Q: The target is a surface antigen domain-containing protein from Hyphomicrobiaceae.

Target sequence: MAEESGAEEVAAVTTGHEPQGLNALKSSLEQSDRAVALQALQMALTELGDGVTLVWRRPASKLAGRIKPVSAFRDDQGRICRHVLYSLALGTYEKKIEGVACREENGHWAIAG

Starting nanobody, numbered sequentially: DVQLVESGGGLVQPGGSLRLSCAASGRTFSLPYMGWFRQAPGKEREFVVAINLSGFRFDAVSLEGRFTISRDNAKNTVYLQINSLRPEDTAVYYCASKTRGSSGRYSVSDAFDYWGQGTLVTVSS

Predicted complex (target, then binder):
């Protein structure tokens, strides 16, 4: 779900069809929240074993994100890849997303699509 | 050129509390992330908690909220409050920091770069 072409959040928020909670979540996001979510993804994929959940939280806010690596495999190019569940939450509203990220030669994890 | 010095470890009874400190020193720098890892005897080092310059906190959920990090940016110091201590919390606790990449743009290192020597926490039962 990187901010870039992972776009499920954008598709889910087409006007007139979304629950109020999802609209509130989207309007609460700042540029810095998106940057932190990506950094949390890197931290979780680098530092945590499968099944362990990382939670990140904005100070003095109900905005939180969760990231759980769930399994690992090697792709056809020999890269280490991990299945990951991640979510954003605001109060009782939560958007959950599944994805795959692969570790590049420089150590950075990139969303595989 | 960056040194991290932990303090505050010691012997405590189960159910007790400790506050660890980690002060960063050395050449002028910005440390976007500081955090804590621990290593129990016979186990691999594991992530505990981290905090960035803006106060965002990163917690491993399995620790049940007993570990709280805070940061004093003016002093380049982070603190770890450990409550409701259990014998399984016995470990060497390491402070770690993550710097920006060498270019400052498109940083490629996401691992923690600098590590302290550790401070021992022993929870007797």
């Amino acid at each position: 779900m990187a901010e870039e072409s992972g776009a499920e959040e954008v598709a889910a928020v087409t006007t007139g069809h979304e629950p109020q909670g999802l609209n509130a979540l989207k309007s609460s996001l700042e540029q810095s929240d998106r940057a932190v979510a990506l950094q949390a993804l890197q931290m979780a994929l680098t530092e945590l074993g499968d099944g362990v959940t990382l939670v990140w939280r904005r100070p003095a806010s109900k905005l939180a994100g969760r990231i759980k690596p769930v399994s690992a495999f090697r792709d056809d190019q020999g890269r280490i890849c991990r299945h990951v569940l991640y979510s954003l939450a605001l109060g009782t509203y939560e958007k959950k997303i599944e994805g795959v990220a692969c570790r590049e030669e420089n150590g950075h994890w990139a969303i595989a699509g | 050129d960056v040194q991290l010095v932990e303090s505050g470890g010691g012997l405590v009874q189960p159910g007790g509390s400790l506050r660890l400190s980690c002060a960063a020193s050395g050449r002028t720098f910005s440390l976007p992330y500081m955090g804590w890892f621990r290593q129990a005897p016979g186990k691999e080092r594991e992530f505990v908690v981290a905090i960035n310059l803006s106060g965002f906190r990163f917690d491993a959920v399995s620790l049940e909220g007993r570990f709280t990090i805070s940061r004093d940016n003016a002093k380049n110091t982070v603190y770890l409050q450990i409550n409701s201590l259990r014998p399984e919390d016995t470990a060497v606790y390491y402070c770690a920091s993550k710097t920006r990449g060498s270019s400052g743009r498109y940083s490629v290192s996401d691992a923690f770069d600098y590590w302290g020597q550790g401070t021992l926490v022993t929870v007797s039962s």

A: All structures and affinity changes here are computed predictions, not measurements.

Q: Binder Arg57, in CDR2, makes a backbone-to-backbone hydrogen bond with target Arg57. What does p.Arg57Thr do?

A: It is expected to enhance affinity and becomes the running best. Threonine keeps the backbone bond. It may help by removing a positive charge near the target's arginines and by suiting an extended backbone.

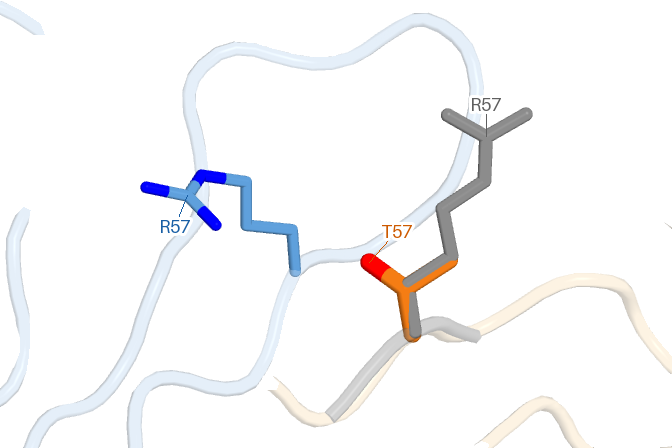
The p.Arg57Thr edit beside target Arg57, with the old side chain gray, the new one orange and target residues blue. Only one of the repeated predictions is pictured each time, with dashes for its possible hydrogen bonds; the discussion ignores those that don't recur across predictions.

Q: Binder Phe58, also in CDR2, rests against target Val36, Ala40, Met43, Leu54 and Trp56. What about p.Phe58Tyr?

A: The edit is expected to reduce affinity and is dropped. Tyrosine keeps those contacts and adds a hydrogen bond to target Gln39, but this largely nonpolar pocket probably accommodates a hydroxyl poorly.

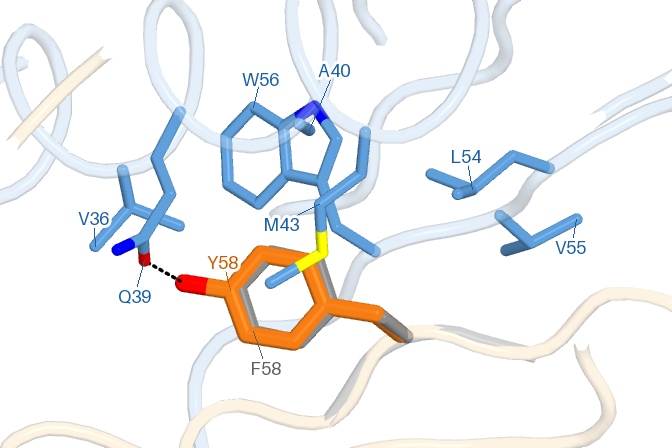
The p.Phe58Tyr edit among target Val36, Gln39, Ala40, Met43, Leu54 and Trp56.

Q: Binder Thr57 pairs with the backbone of target Arg57. How does p.Thr57Val fare?

A: A large reduction in affinity is expected, so threonine stays. The backbone bond survives, leaving the contacts no explanation to offer. Since valine has nearly the same shape, threonine's hydroxyl may matter.

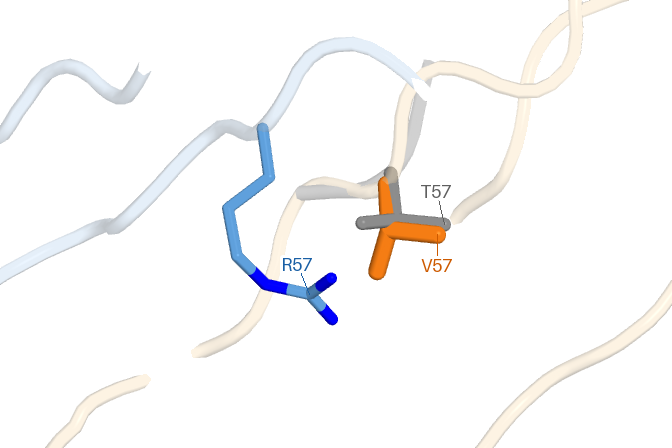
The p.Thr57Val edit beside target Arg57.

Q: And p.Thr57Tyr + p.Ser107Tyr? Thr57 makes that backbone bond, while binder Ser107, in CDR3, grazes target Asn106.

A: This pair is expected to reduce affinity sharply and is discarded. Tyr57 keeps the bond and leans on target Arg57, while Tyr107 meets target His108. The added contact brings no net benefit, and neither edit can be blamed alone.

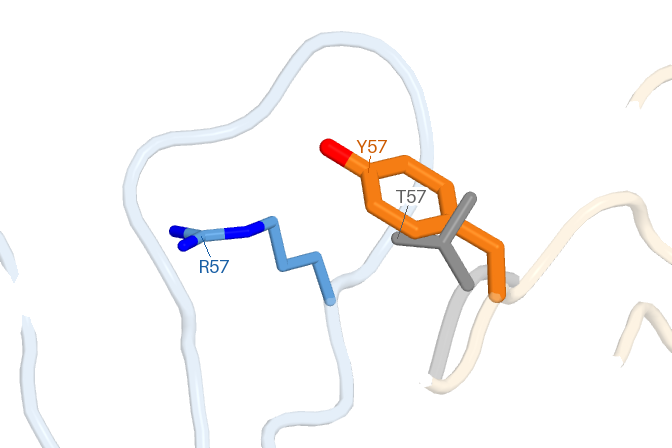
The p.Thr57Tyr edit beside target Arg57.

Q: What about p.Thr57Ile + p.Arg105Tyr? Besides Thr57's backbone pairing, this involves binder Arg105 in CDR3, which brushes target Asn106 and His108.

A: Affinity is expected to fall, and the running best stands. Ile57 keeps the bond and lies against target Arg57, while Tyr105 finds no stable partner. Losing the threonine hydroxyl could contribute, though the edits are not separated.

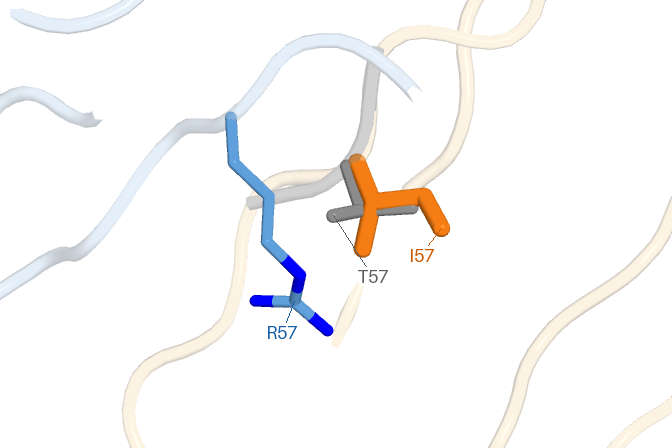
The p.Thr57Ile edit beside target Arg57.

Q: Binder Ser54, in CDR2, has only a glancing contact with target Pro59. What happens with p.Ser54Met?

A: Affinity is expected to stay about the same, so serine remains. Methionine reaches target Ser32, a peripheral contact that apparently adds little.

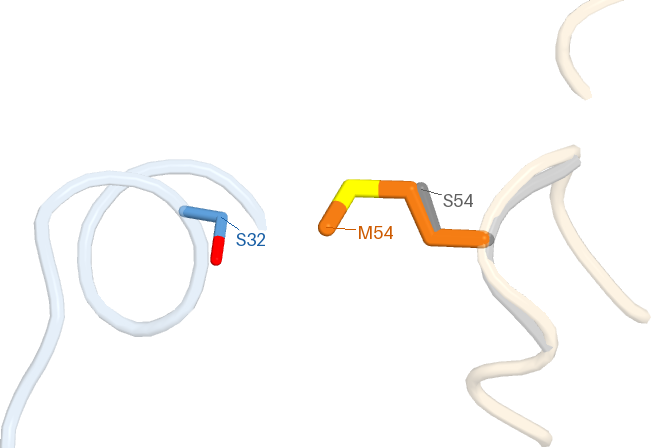
The p.Ser54Met edit near target Ser32.

Q: Binder Tyr33, in CDR1, hydrogen-bonds to target Gln39 and lies against it and Met43. Binder Phe112, in CDR3, skims target Met43 and Glu47. What does p.Tyr33Lys + p.Phe112Tyr do?

A: It is expected to reduce affinity greatly and is rejected. Lys33 loses the hydrogen bond and hardly reaches either residue, while Tyr112 remains marginal. Binder Phe37 also loses target Glu47, and binder Phe58 loses target Leu54. The pair seems to loosen the interface broadly.

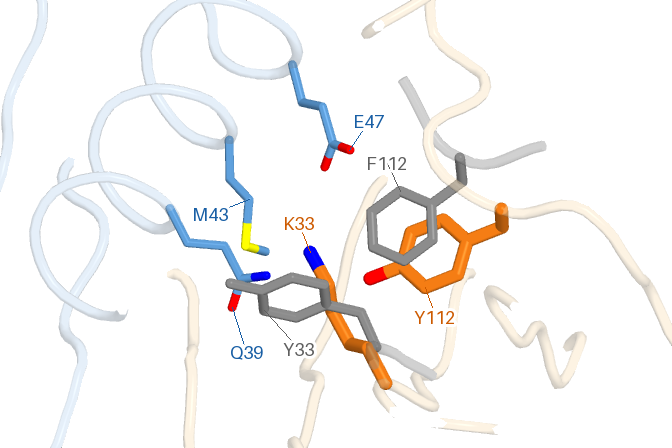
The p.Tyr33Lys + p.Phe112Tyr edits near target Gln39, Met43 and Glu47.

Q: What of p.Tyr33Thr + p.Asp59Val? Tyr33 contacts target Gln39 and Met43. Binder Asp59, in CDR2, has a backbone bond to target Val55 and a salt bridge to target Arg57.

A: Together they are expected to enhance affinity, giving a new running best. Thr33 still hydrogen-bonds to Gln39, and Val59 keeps the backbone bond. Binder Glu64 takes over the salt bridge, and binder Phe58 gains contact with Gln39. A smaller residue at 33 may let the surfaces settle, and valine suits strand pairing, but the credit cannot be divided.

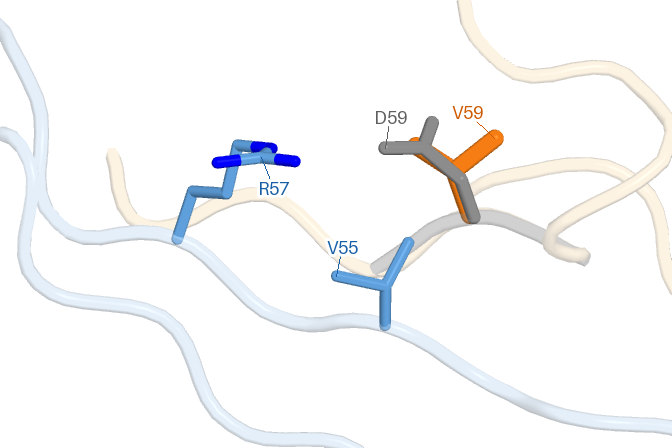
The p.Asp59Val edit beside target Val55 and Arg57.

Q: In CDR2, binder Asn52 lightly touches target Val36 and Gln39, and Ser54 grazes target Pro59. How about p.Asn52Gly + p.Ser54Leu?

A: A steep drop in affinity is expected, so neither is kept. Gly52 has no lasting contact, and Leu54 only brushes target Ser32 and Pro59. Binder Phe56 gains target Arg57, but binder Ala50 loses target Met43 and Phe58 loses target Gln39. Glycine may leave the loop less supported, although leucine could also contribute.

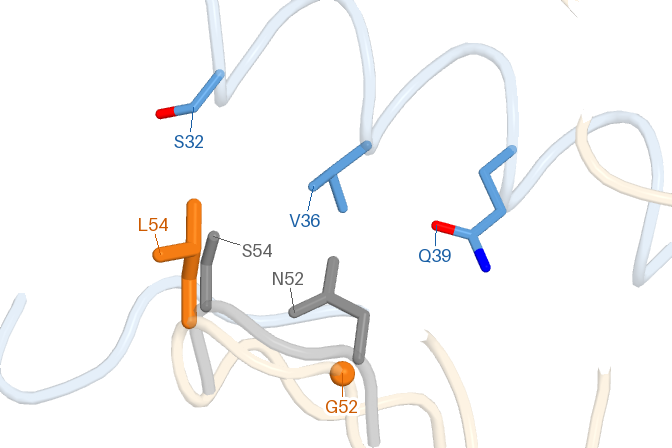
The p.Asn52Gly + p.Ser54Leu edits near target Ser32, Val36 and Gln39.

Q: Binder Thr57 still pairs with target Arg57 through its backbone. What does p.Thr57Asn give?

A: It is expected to reduce affinity, and threonine is retained. The bond persists, and binder Phe56 gains contact with target Arg57. Polarity alone seems insufficient, so the position may favor threonine's combination of branching and a hydroxyl.

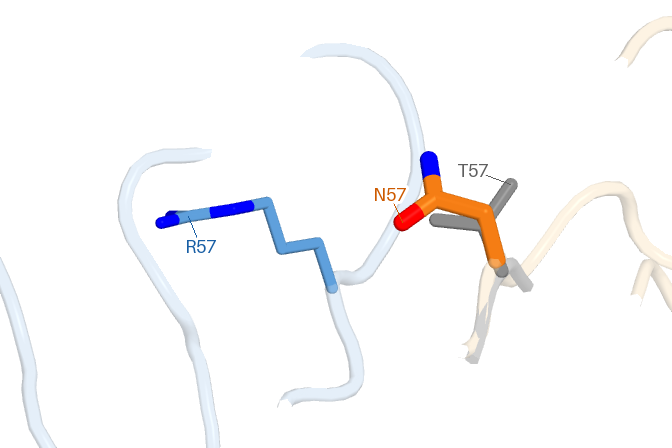
The p.Thr57Asn edit beside target Arg57.

Q: Binder Ser54 and Gly55 both just reach target Pro59. What follows from p.Ser54Tyr + p.Gly55Trp?

A: Lower affinity is expected, and the pair is set aside. Trp55 settles against Pro59, while Tyr54 only grazes it. Two bulky rings may be awkward in this turn, but the contacts do not show why.

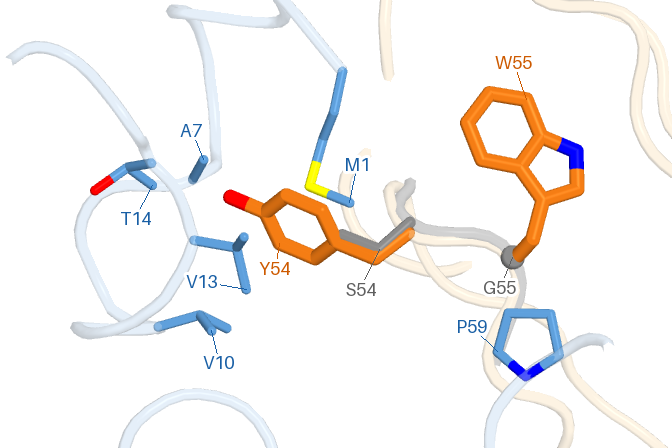
The p.Ser54Tyr + p.Gly55Trp edits, with the old binder laid onto the new pose and target Met1, Ala7, Val10, Val13, Thr14 and Pro59 drawn.

Q: Binder Phe56, in CDR2, lies against target Val36, Trp56, Arg58 and Pro59. What about p.Phe56Asp?

A: This variant is expected to enhance affinity and becomes the running best. Aspartate keeps contact with Val36 and Arg58 and forms a salt bridge to the latter. Binder Asn52 gains a hydrogen bond to target Gln39, and binder Val59 and Glu64 close onto target Val55. Complementary charge plausibly outweighs the lost aromatic contacts.

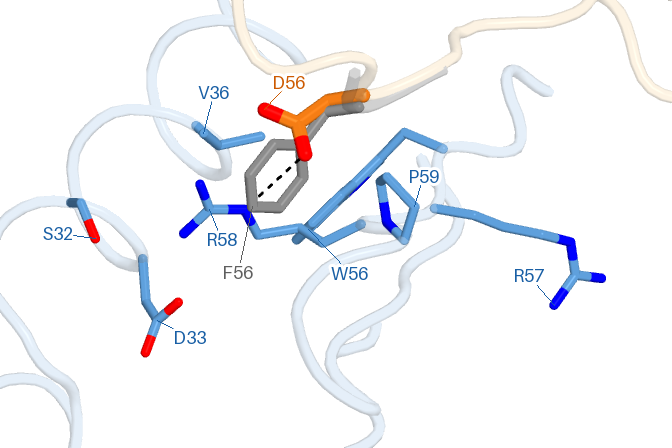
The p.Phe56Asp edit among target Val36, Trp56, Arg57, Arg58 and Pro59.

Q: Binder Gly55 sits at the fringe of target Pro59. What does p.Gly55Phe do?

A: No real change in affinity is expected, so glycine stays. The ring hardly touches Pro59 either and probably buries little surface.

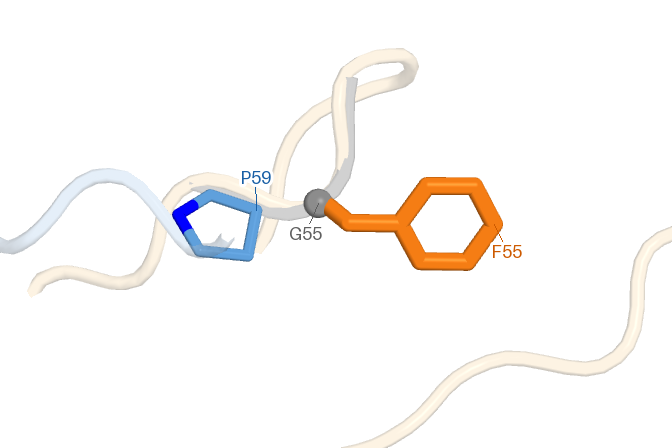
The p.Gly55Phe edit near target Pro59.

Q: Binder Thr33 hydrogen-bonds to target Gln39, and binder Val59 both pairs with and rests on target Val55. How does p.Thr33Ser + p.Val59Thr compare?

A: It is expected to leave affinity essentially unchanged and is not adopted. Both hydrogen bonds survive, though Thr59 loses the packing against Val55. These positions seem to tolerate conservative changes.

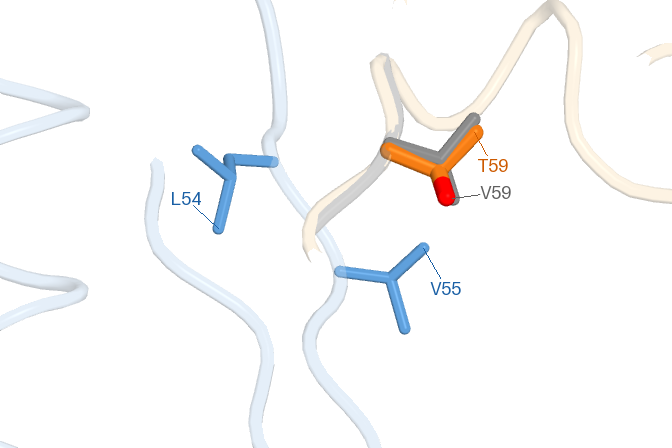
The p.Val59Thr edit beside target Leu54 and Val55.

Q: Binder Asp56 touches target Val36 and bridges to target Arg58, while binder Ala111, in CDR3, skims target Thr46 and Glu47. What about p.Asp56Gln + p.Ala111Met?

A: The pair is expected to reduce affinity and is dropped. Gln56 keeps the packing and hydrogen-bonds to target Arg58 and the backbone of target Arg57, while Met111 has no steady partner. Neutral hydrogen bonds may not replace the salt bridge, though methionine could share the blame.

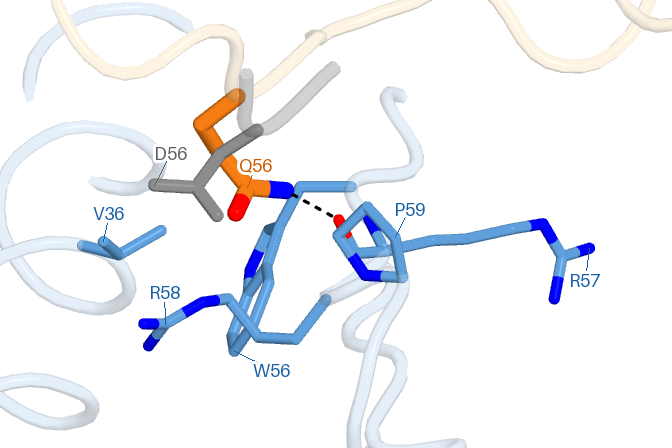
The p.Asp56Gln edit among target Val36, Trp56, Arg57, Arg58 and Pro59.

Q: Binder Phe58 now contacts target Val36, Gln39, Ala40, Met43, Leu54 and Trp56. What does p.Phe58Ile do?

A: Affinity is expected to fall steeply, so phenylalanine stays. Isoleucine no longer reaches Val36 or Gln39, and binder Asn52 loses its bond to Gln39 as other contacts shift. A smaller, branched side chain probably underfills the pocket.

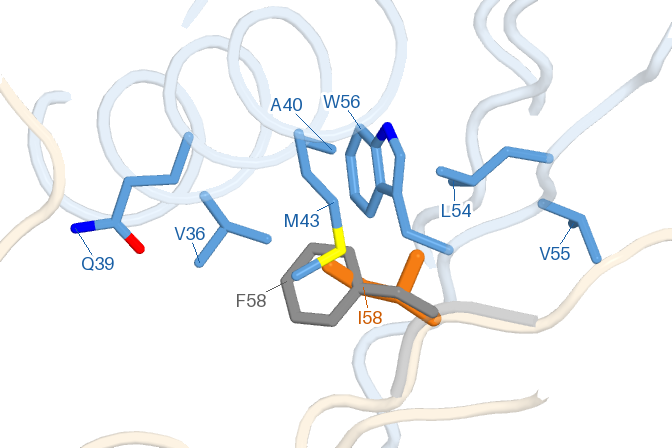
The p.Phe58Ile edit among target Val36, Gln39, Ala40, Met43, Leu54 and Trp56.

Q: And p.Phe58Gln + p.Asp110His? Phe58 occupies that pocket, while binder Asp110, in CDR3, touches and hydrogen-bonds to target His108.

A: Reduced affinity is expected, and both are discarded. Of the pocket residues, Gln58 keeps only Leu54 and Trp56, and binder Thr33 and Asn52 lose their bonds to target Gln39. His110 bonds to target Gln42 and His108, which apparently cannot offset the emptier pocket.

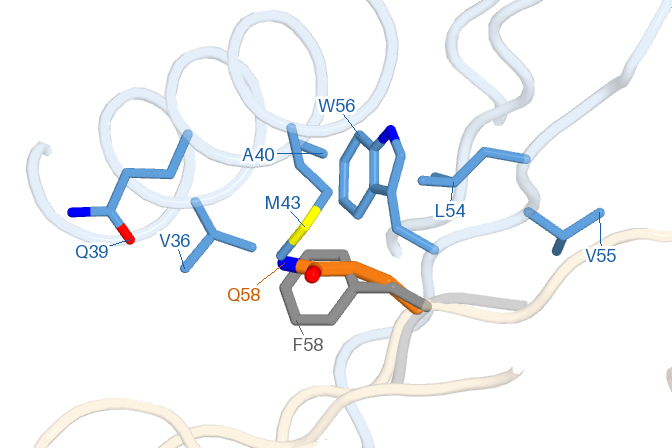
The p.Phe58Gln edit among target Val36, Gln39, Ala40, Met43, Leu54 and Trp56.

Q: Binder Asn52 hydrogen-bonds to target Gln39. What happens with p.Asn52Gln?

A: Affinity is expected to hold about level, and asparagine is kept. Glutamine preserves the bond, while binder Thr33 loses its bond to Gln39 and Phe58 its contact there. The longer amide seems to rearrange this site without net gain.

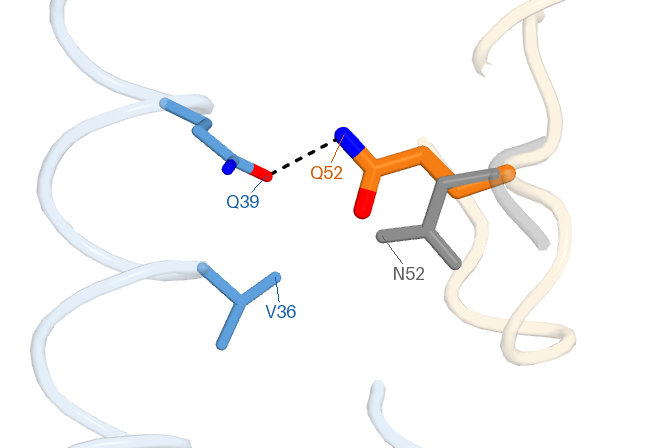
The p.Asn52Gln edit near target Val36 and Gln39.

Q: Which design is best overall?

A: The one carrying p.Tyr33Thr + p.Phe56Asp + p.Arg57Thr + p.Asp59Val. It is expected to enhance affinity greatly over the start, and its interface is predicted with confidence.

Final sequence: DVQLVESGGGLVQPGGSLRLSCAASGRTFSLPTMGWFRQAPGKEREFVVAINLSGDTFVAVSLEGRFTISRDNAKNTVYLQINSLRPEDTAVYYCASKTRGSSGRYSVSDAFDYWGQGTLVTVSS

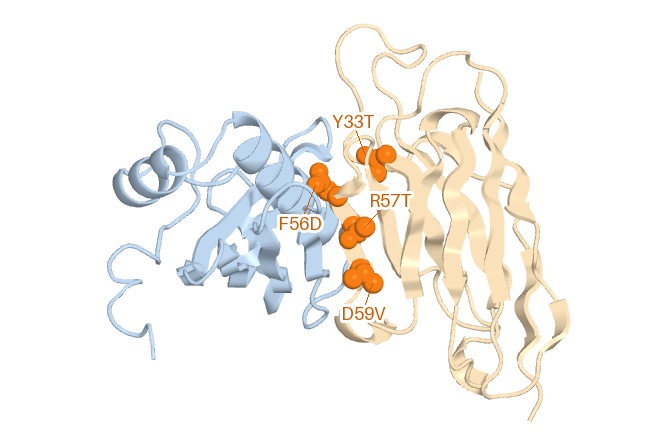
The final complex, with the target pale blue, the binder pale orange and side chains that differ from the start as orange spheres.

Q: What does this target want from a binder?

A: The predictions favor phenylalanine at binder position 58, filling the pocket between the target's helix and strand. Around it, binder residues 57, 59 and 61 pair with the target's backbone, with threonine preferred at 57 and valine or threonine acceptable at 59. Framework Phe47 and CDR2 Ala50 cover target Met43.

They also favor acidic partners for the target's arginines, with binder Asp56 facing Arg58 and Glu64 facing Arg57. Target Gln39 is suited by a small hydroxyl residue at binder position 33 and an amide at 52.

The predictions argue against making position 58 smaller or more polar, replacing Thr57, or adding bulk at 54, 55 or in CDR3, where extra contacts bring no expected gain in the variants tried.